# Nanobody Variants at a Helical Site on Protein C10

A glutamate sits among methionines and other nonpolar residues on a helix of bacterial Protein C10, placing a negative charge in the surface that this nanobody is modelled to cover. All structures here are predicted, and every effect on binding is computed from their interfaces rather than measured.

Target sequence: MSHSTNYRTTLITVAANCTAPLSAPPAKPGTVARMQYEMLLARPCELTSDELLRAVERARKGADAAARLFDKPQACLRASPLVKQYGFGLHHDAEARVALVPVECDDYARLLADPDVRKRPGMRSSRN

Starting nanobody: EVQLVESGGRLVRTGGSLRLSCAASGLTSPYRVDSWFRQAPGKEREVVADITGRGSYTWHADFVKGRFTISRDNAKNTVYLQMNSLKPEDTAVYYCARADLEYGVRQSHWGQGTQVTVSS

Modelled complex:
């Protein structure tokens, strides 16, 4: 059974317990957080959530694991460390393509205020 | 296949300046992030600065902000780190790194590192 994590016309907002005034890139190489950051920075508005999760799975566990990733439910990007800890919102456009939106940027405020954009909060960090 | 070679690391005094270079060979993709990381003895590798292959987006870690500047020269396929007002805590091996995202596949490339030592 395949399961999608995609959203459309939706901003995943920074988690309520993330009080950082500025976004900060994940520092440690090879982590899920750093890989998601790099991929979205390199290709803004080009990858869906499903494609991003699959690309990270491929990079970490290989092509076979990536091919089977959505045979079972996967956590969506509300669970991403980017929204939980690093101060990045994640905007999904009408084609479900994802962009990083730093919390301090004018685009974040604009999307937050836009009534046509759905808002979904990032999941709270368990250690806040 | 991309290969990265750092150069420019040496011993300098506190307050001094260095420019590190990261020469890349192989195909260049606009869909990349070039970075400098550093690793001091007994510590984990940490990001110093990022720059995108396509645009002018750059980011610098707070501990180097105002002192270090990442840049690139596309004609030379080279990424630089200008390091000013060096402090003893900047002593580390500096690595350049490139994350390419081509055709839905992420590839990671690392240089061998260049030693920077800042004496008091």

Numbering is sequential along each chain and follows no antibody scheme. The glutamate is target E38, flanked by R34, M35, Y37, M39, L41 and A42, with R43 in the following loop. All three nanobody CDRs meet this stretch, while the framework reaches target A27, K28 and P29. Each variant is made from and compared with the current lead, initially the starting design.

1. V33Y in CDR1 is predicted to bind far worse. The valine rests against target E38, L41 and A42, whereas the tyrosine variant cannot be placed reliably on the target. A large ring probably lacks room so close to the helix, and valine stays.

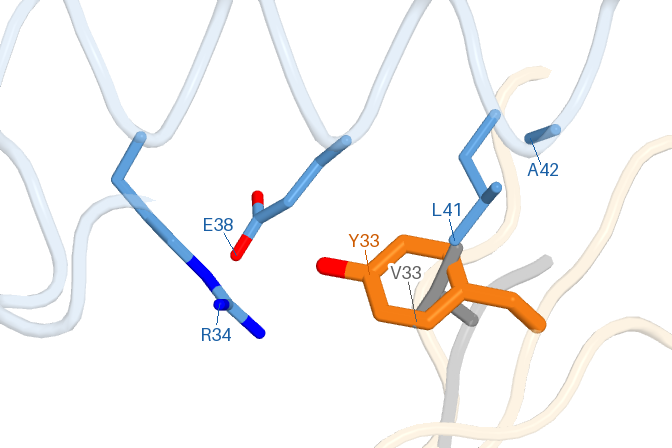
V33Y is shown with the old side chain in gray, the new one in orange, and target R34, E38, L41 and A42 in blue. Throughout, dashed lines are the polar contacts of just the one model drawn; the description keeps to bonds found in a majority of the models.

2. D50Y in CDR2 with L101W in CDR3 is computed to be strongly unfavorable. In the current lead, D50 forms a salt bridge with target R34 and a hydrogen bond to Y37, while binder L101 lies against target M39, A42 and R43. The variant yields no dependable complex and is dropped. Loss of the aspartate's polar bonds or crowding by either ring could be responsible.

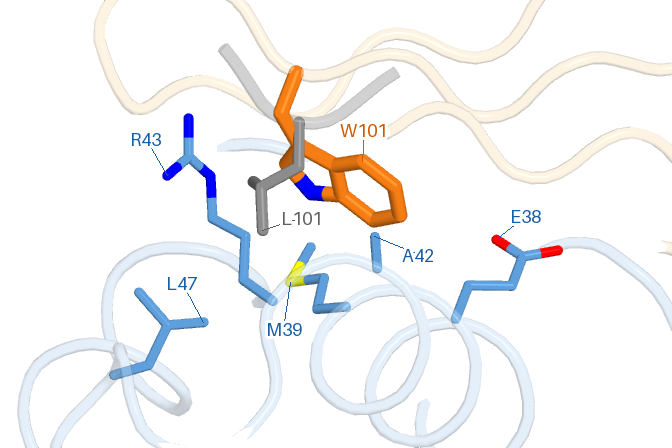
L101W, overlaid on the earlier design's pose, appears with target E38, M39, A42, R43 and L47.

3. T52M in CDR2 leaves predicted binding essentially unchanged. Methionine touches target L41 just as threonine does, so extra nonpolar length seems to add little. Threonine remains in the current lead.

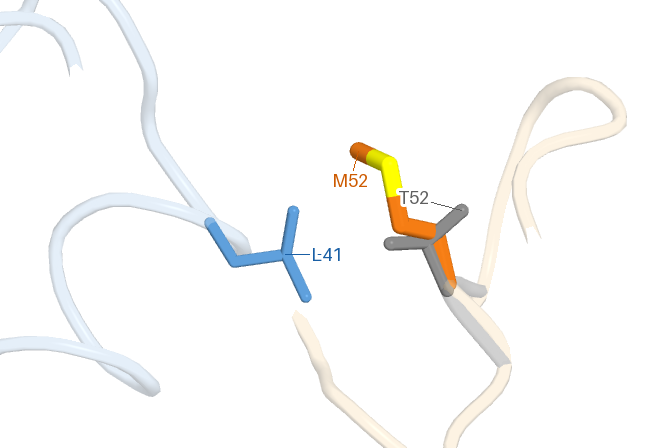
T52M is shown beside target L41.

4. L101Y performs on a par with the current lead in silico. Tyrosine preserves the contact with target M39 and the backbone hydrogen bond to R43, but exchanges packing against A42 and R43 for packing and a hydrogen bond at E38. These gains and losses may cancel, and leucine is retained.

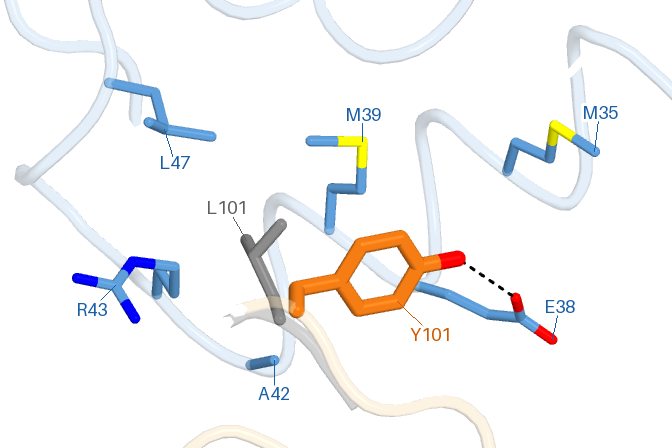
L101Y is drawn among target M35, E38, M39, A42, R43 and L47.

5. Y103N and R106K, both in CDR3, are together predicted to improve binding. The tyrosine only grazes target R43, and asparagine has no lasting contact. Lysine keeps arginine's salt bridge to target E38 and its contacts with M35 and M39, and also lies against E38. Nearby, binder D100 gains a salt bridge to target R43, and binder L101 shifts its packing from target R43 to L47. The loop may settle more comfortably, although neither mutation can be credited alone. This variant becomes the current lead.

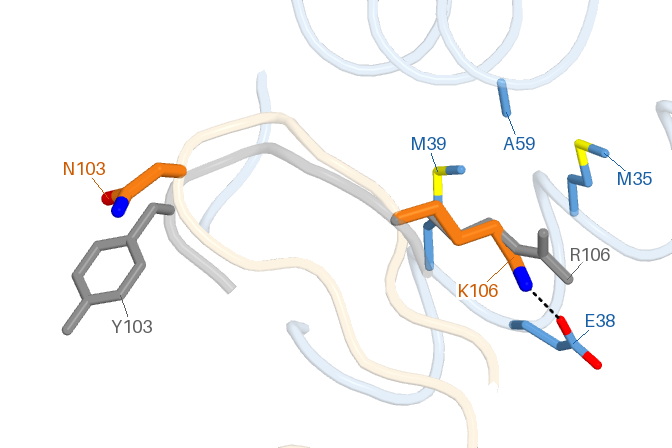
R106K and Y103N are shown with target M35, E38, M39 and A59.

6. S35W in CDR1 with K106N underperforms severely in silico. The pair removes the serine's hydrogen bond to target R34 and the lysine's salt bridge to target E38, and no reliable binding arrangement emerges. Tryptophan may be too large for the serine's place, but its effect cannot be separated from that of asparagine. Neither is kept.

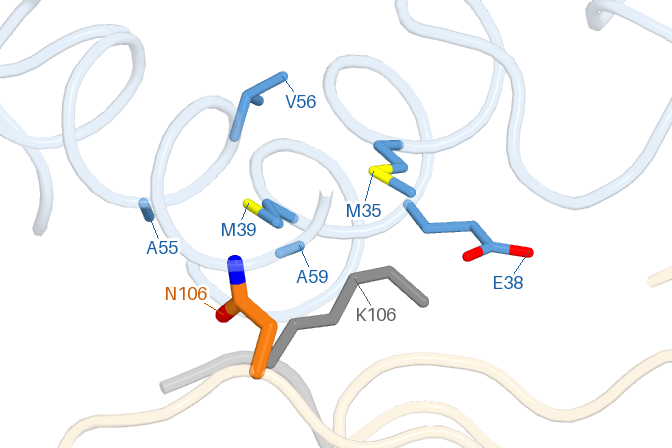
K106N, overlaid on the earlier design's pose, appears with target M35, E38, M39, A55, V56 and A59.

7. L101D is predicted to impair binding greatly. Aspartate forms a salt bridge with target R43, but gives up leucine's contacts with M39 and L47 and its backbone hydrogen bond to R43. Binder D100 loses its own bridge to that arginine, and binder V47 loses a backbone hydrogen bond to target A27. The new charge pair apparently displaces an existing one while uncovering a nonpolar patch, and leucine stays.

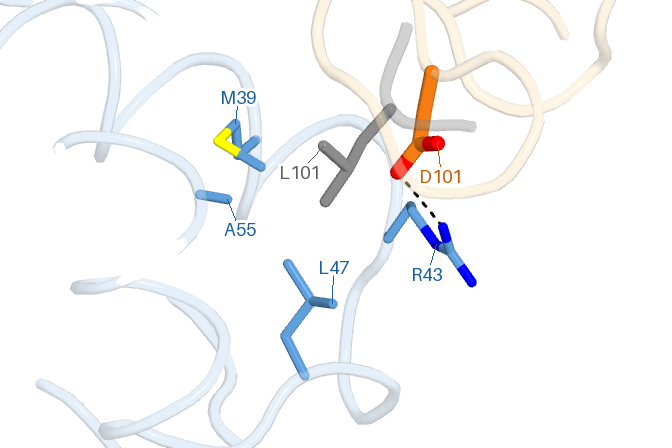
L101D is drawn with target M39, R43, L47 and A55.

8. K106D is computed to be highly unfavorable. A negative charge now sits close to target E38 in place of a salt bridge, and of the lysine's packing partners only target M39 remains. Binder V47, D100 and L101 also lose their respective interactions with target A27, R43 and L47. Repulsion, together with the shorter side chain, is the likely cause. Lysine is retained.

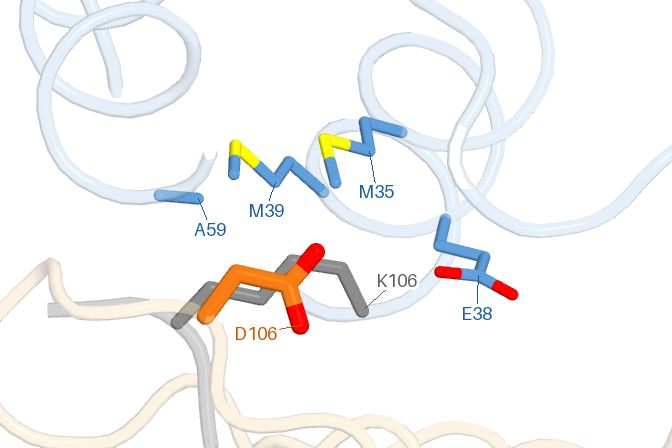
K106D is shown near target M35, E38, M39 and A59.

9. T52L with Y57W, both in CDR2, is computed to be neutral. Both positions lean on target L41 before and after, and binder L101 regains packing against target R43. The larger side chains find no new partner, which may explain the unchanged result. Neither is carried forward.

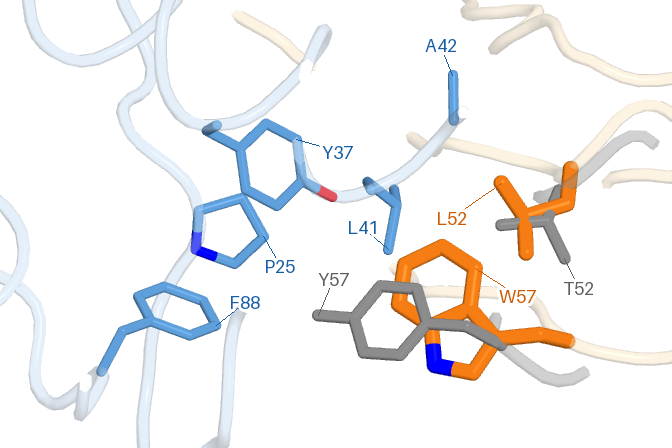
Y57W and T52L appear with target P25, Y37, L41, A42 and F88.

10. A99K in CDR3 is predicted to bind worse. Lysine maintains alanine's contact with target E38 and adds a salt bridge to it, while binder K106 stops packing against E38 and touches target A59. Two lysines may compete for space around one glutamate, offsetting the added charge pair. Alanine stays.

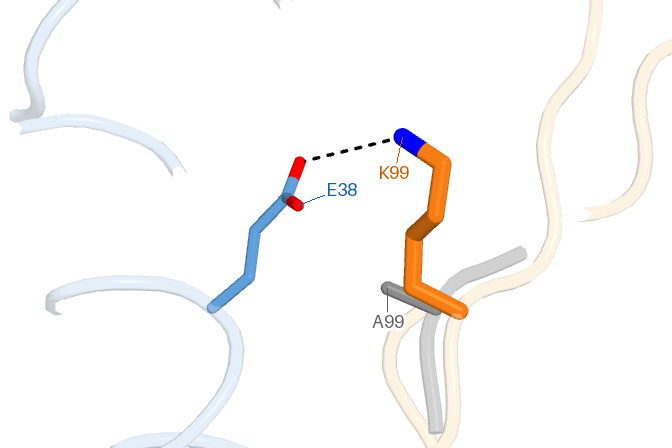
A99K is shown beside target E38.

11. V105S with K106M makes no appreciable difference to predicted binding. Serine retains little of valine's contact with target R58. Methionine covers target M35, E38 and M39 as lysine does, but without a salt bridge. At target R43, binder D100 loses its bridge and binder L101 gains packing. The pair is not adopted, but it suggests that nonpolar contact at position 106 can stand in for positive charge.

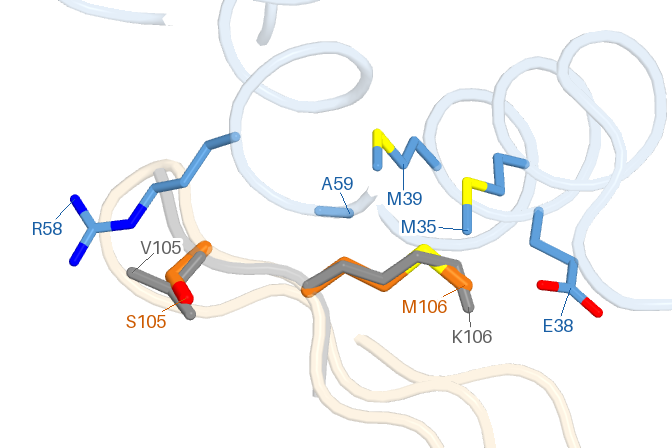
K106M and V105S are drawn with target M35, E38, M39, R58 and A59.

12. T52Q outperforms the current lead in silico. Glutamine still rests on target L41 and now also hydrogen bonds to its backbone, while binder Y57 gains contact with target Y37. In the framework, this model loses the salt bridge from E44 to target K28 and the backbone bond from V47 to target A27. Since methionine and leucine bring no gain at position 52, the advantage plausibly comes from an amide that reaches the target's main chain. Q52 joins the current lead.

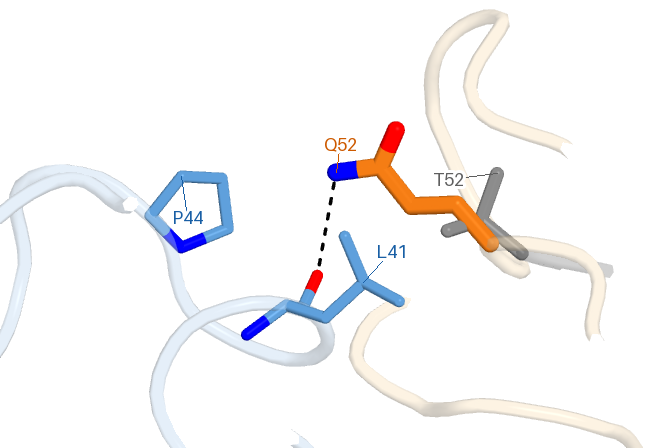
T52Q is shown with target L41 and P44.

13. K106Y is computed to be favorable. Tyrosine replaces the salt bridge to target E38 with a hydrogen bond, stays against M35 and M39, and extends to A59. Binder E102 gains a salt bridge to target R43, while binder V33 loses contact with target A42. An aromatic ring suits methionine neighbors and a hydroxyl can bond to a carboxylate, so tyrosine may satisfy both aspects of this surface. The variant becomes the current lead.

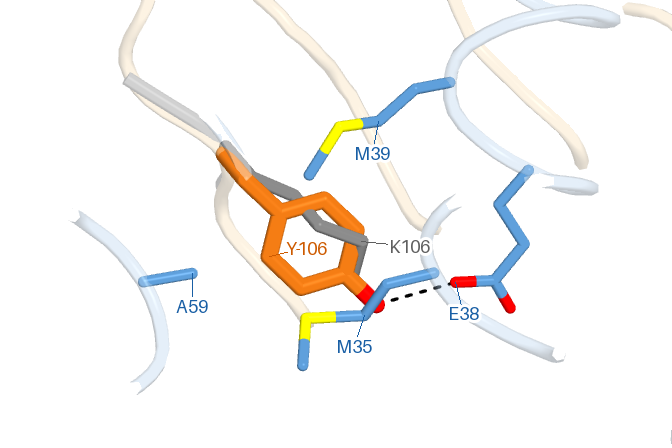
K106Y is drawn among target M35, E38, M39 and A59.

14. L101F with E102D is predicted to bind about as well as the current lead. Phenylalanine adds target A55 to leucine's contacts with M39, R43 and L47, but the backbone hydrogen bond to R43 disappears. Aspartate preserves the salt bridge to R43, and binder V105 loses its contact with target R58. These exchanges appear to balance, and neither mutation is kept.

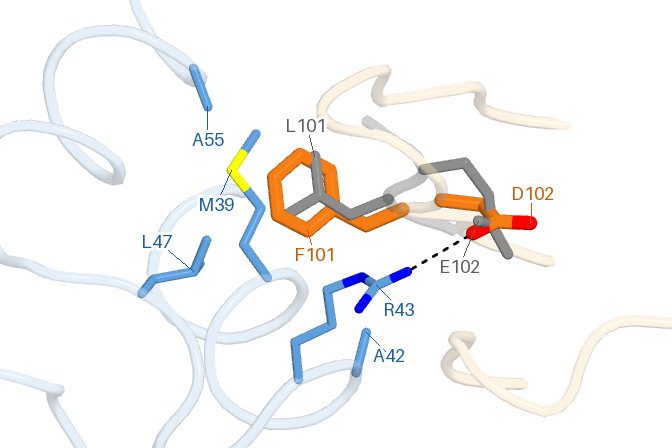
L101F and E102D appear with target M39, A42, R43, L47 and A55.

15. R32L in CDR1 with Y57V is predicted to impair binding. Leucine meets target M39 and A42, where arginine only brushes A42, but valine loses the tyrosine's contact with target Y37 and scarcely reaches L41. The nanobody shifts, bringing its R54 near the like charge of target R43, which loses packing with binder Y31 and the backbone bond with binder L101. Framework F37 moves from target P29 to A27. Either mutation could drive this rearrangement, and both are set aside.

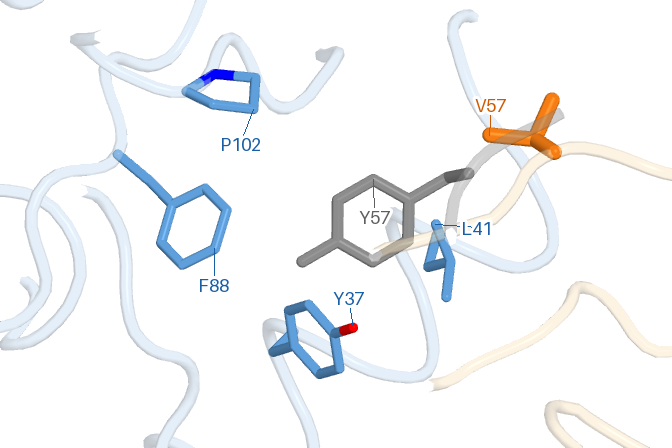
Y57V is shown with target Y37, L41, F88 and P102.

The best design overall is variant 13, which differs from the start by T52Q, Y103N and R106Y and is predicted to bind far better. Its final model is confident and again includes the salt bridge between binder E44 and target K28.

Final nanobody: EVQLVESGGRLVRTGGSLRLSCAASGLTSPYRVDSWFRQAPGKEREVVADIQGRGSYTWHADFVKGRFTISRDNAKNTVYLQMNSLKPEDTAVYYCARADLENGVYQSHWGQGTQVTVSS

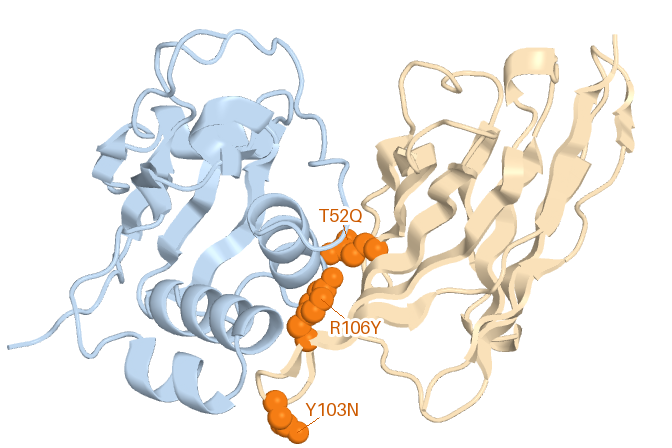
The whole final complex shows the target in pale blue and the binder in pale orange, with side chains that differ from the start as orange spheres.

Against this target, the predictions favor a binder that covers the helix's nonpolar residues while pairing with the polar groups among them. In CDR3, position 106 does best as a tyrosine spanning target M35, M39 and A59 and bonding to E38, so no positive charge is required there. Position 101 suits leucine against target M39 and L47, with tyrosine or phenylalanine tolerated, and an acidic residue at 102 pairs with target R43. In CDR2, glutamine is preferred at 52, where it reaches the backbone of target L41.

The models also support keeping binder V33 and A99 small. Binder S35 and D50, which bond to target R34, and an aromatic residue at 57 appear worth preserving too, although that evidence comes only from paired mutations. The predictions disfavor aspartate at 101 or 106, lysine at 99 and a bulky ring at 33, and they caution against adding a salt bridge at the expense of existing packing.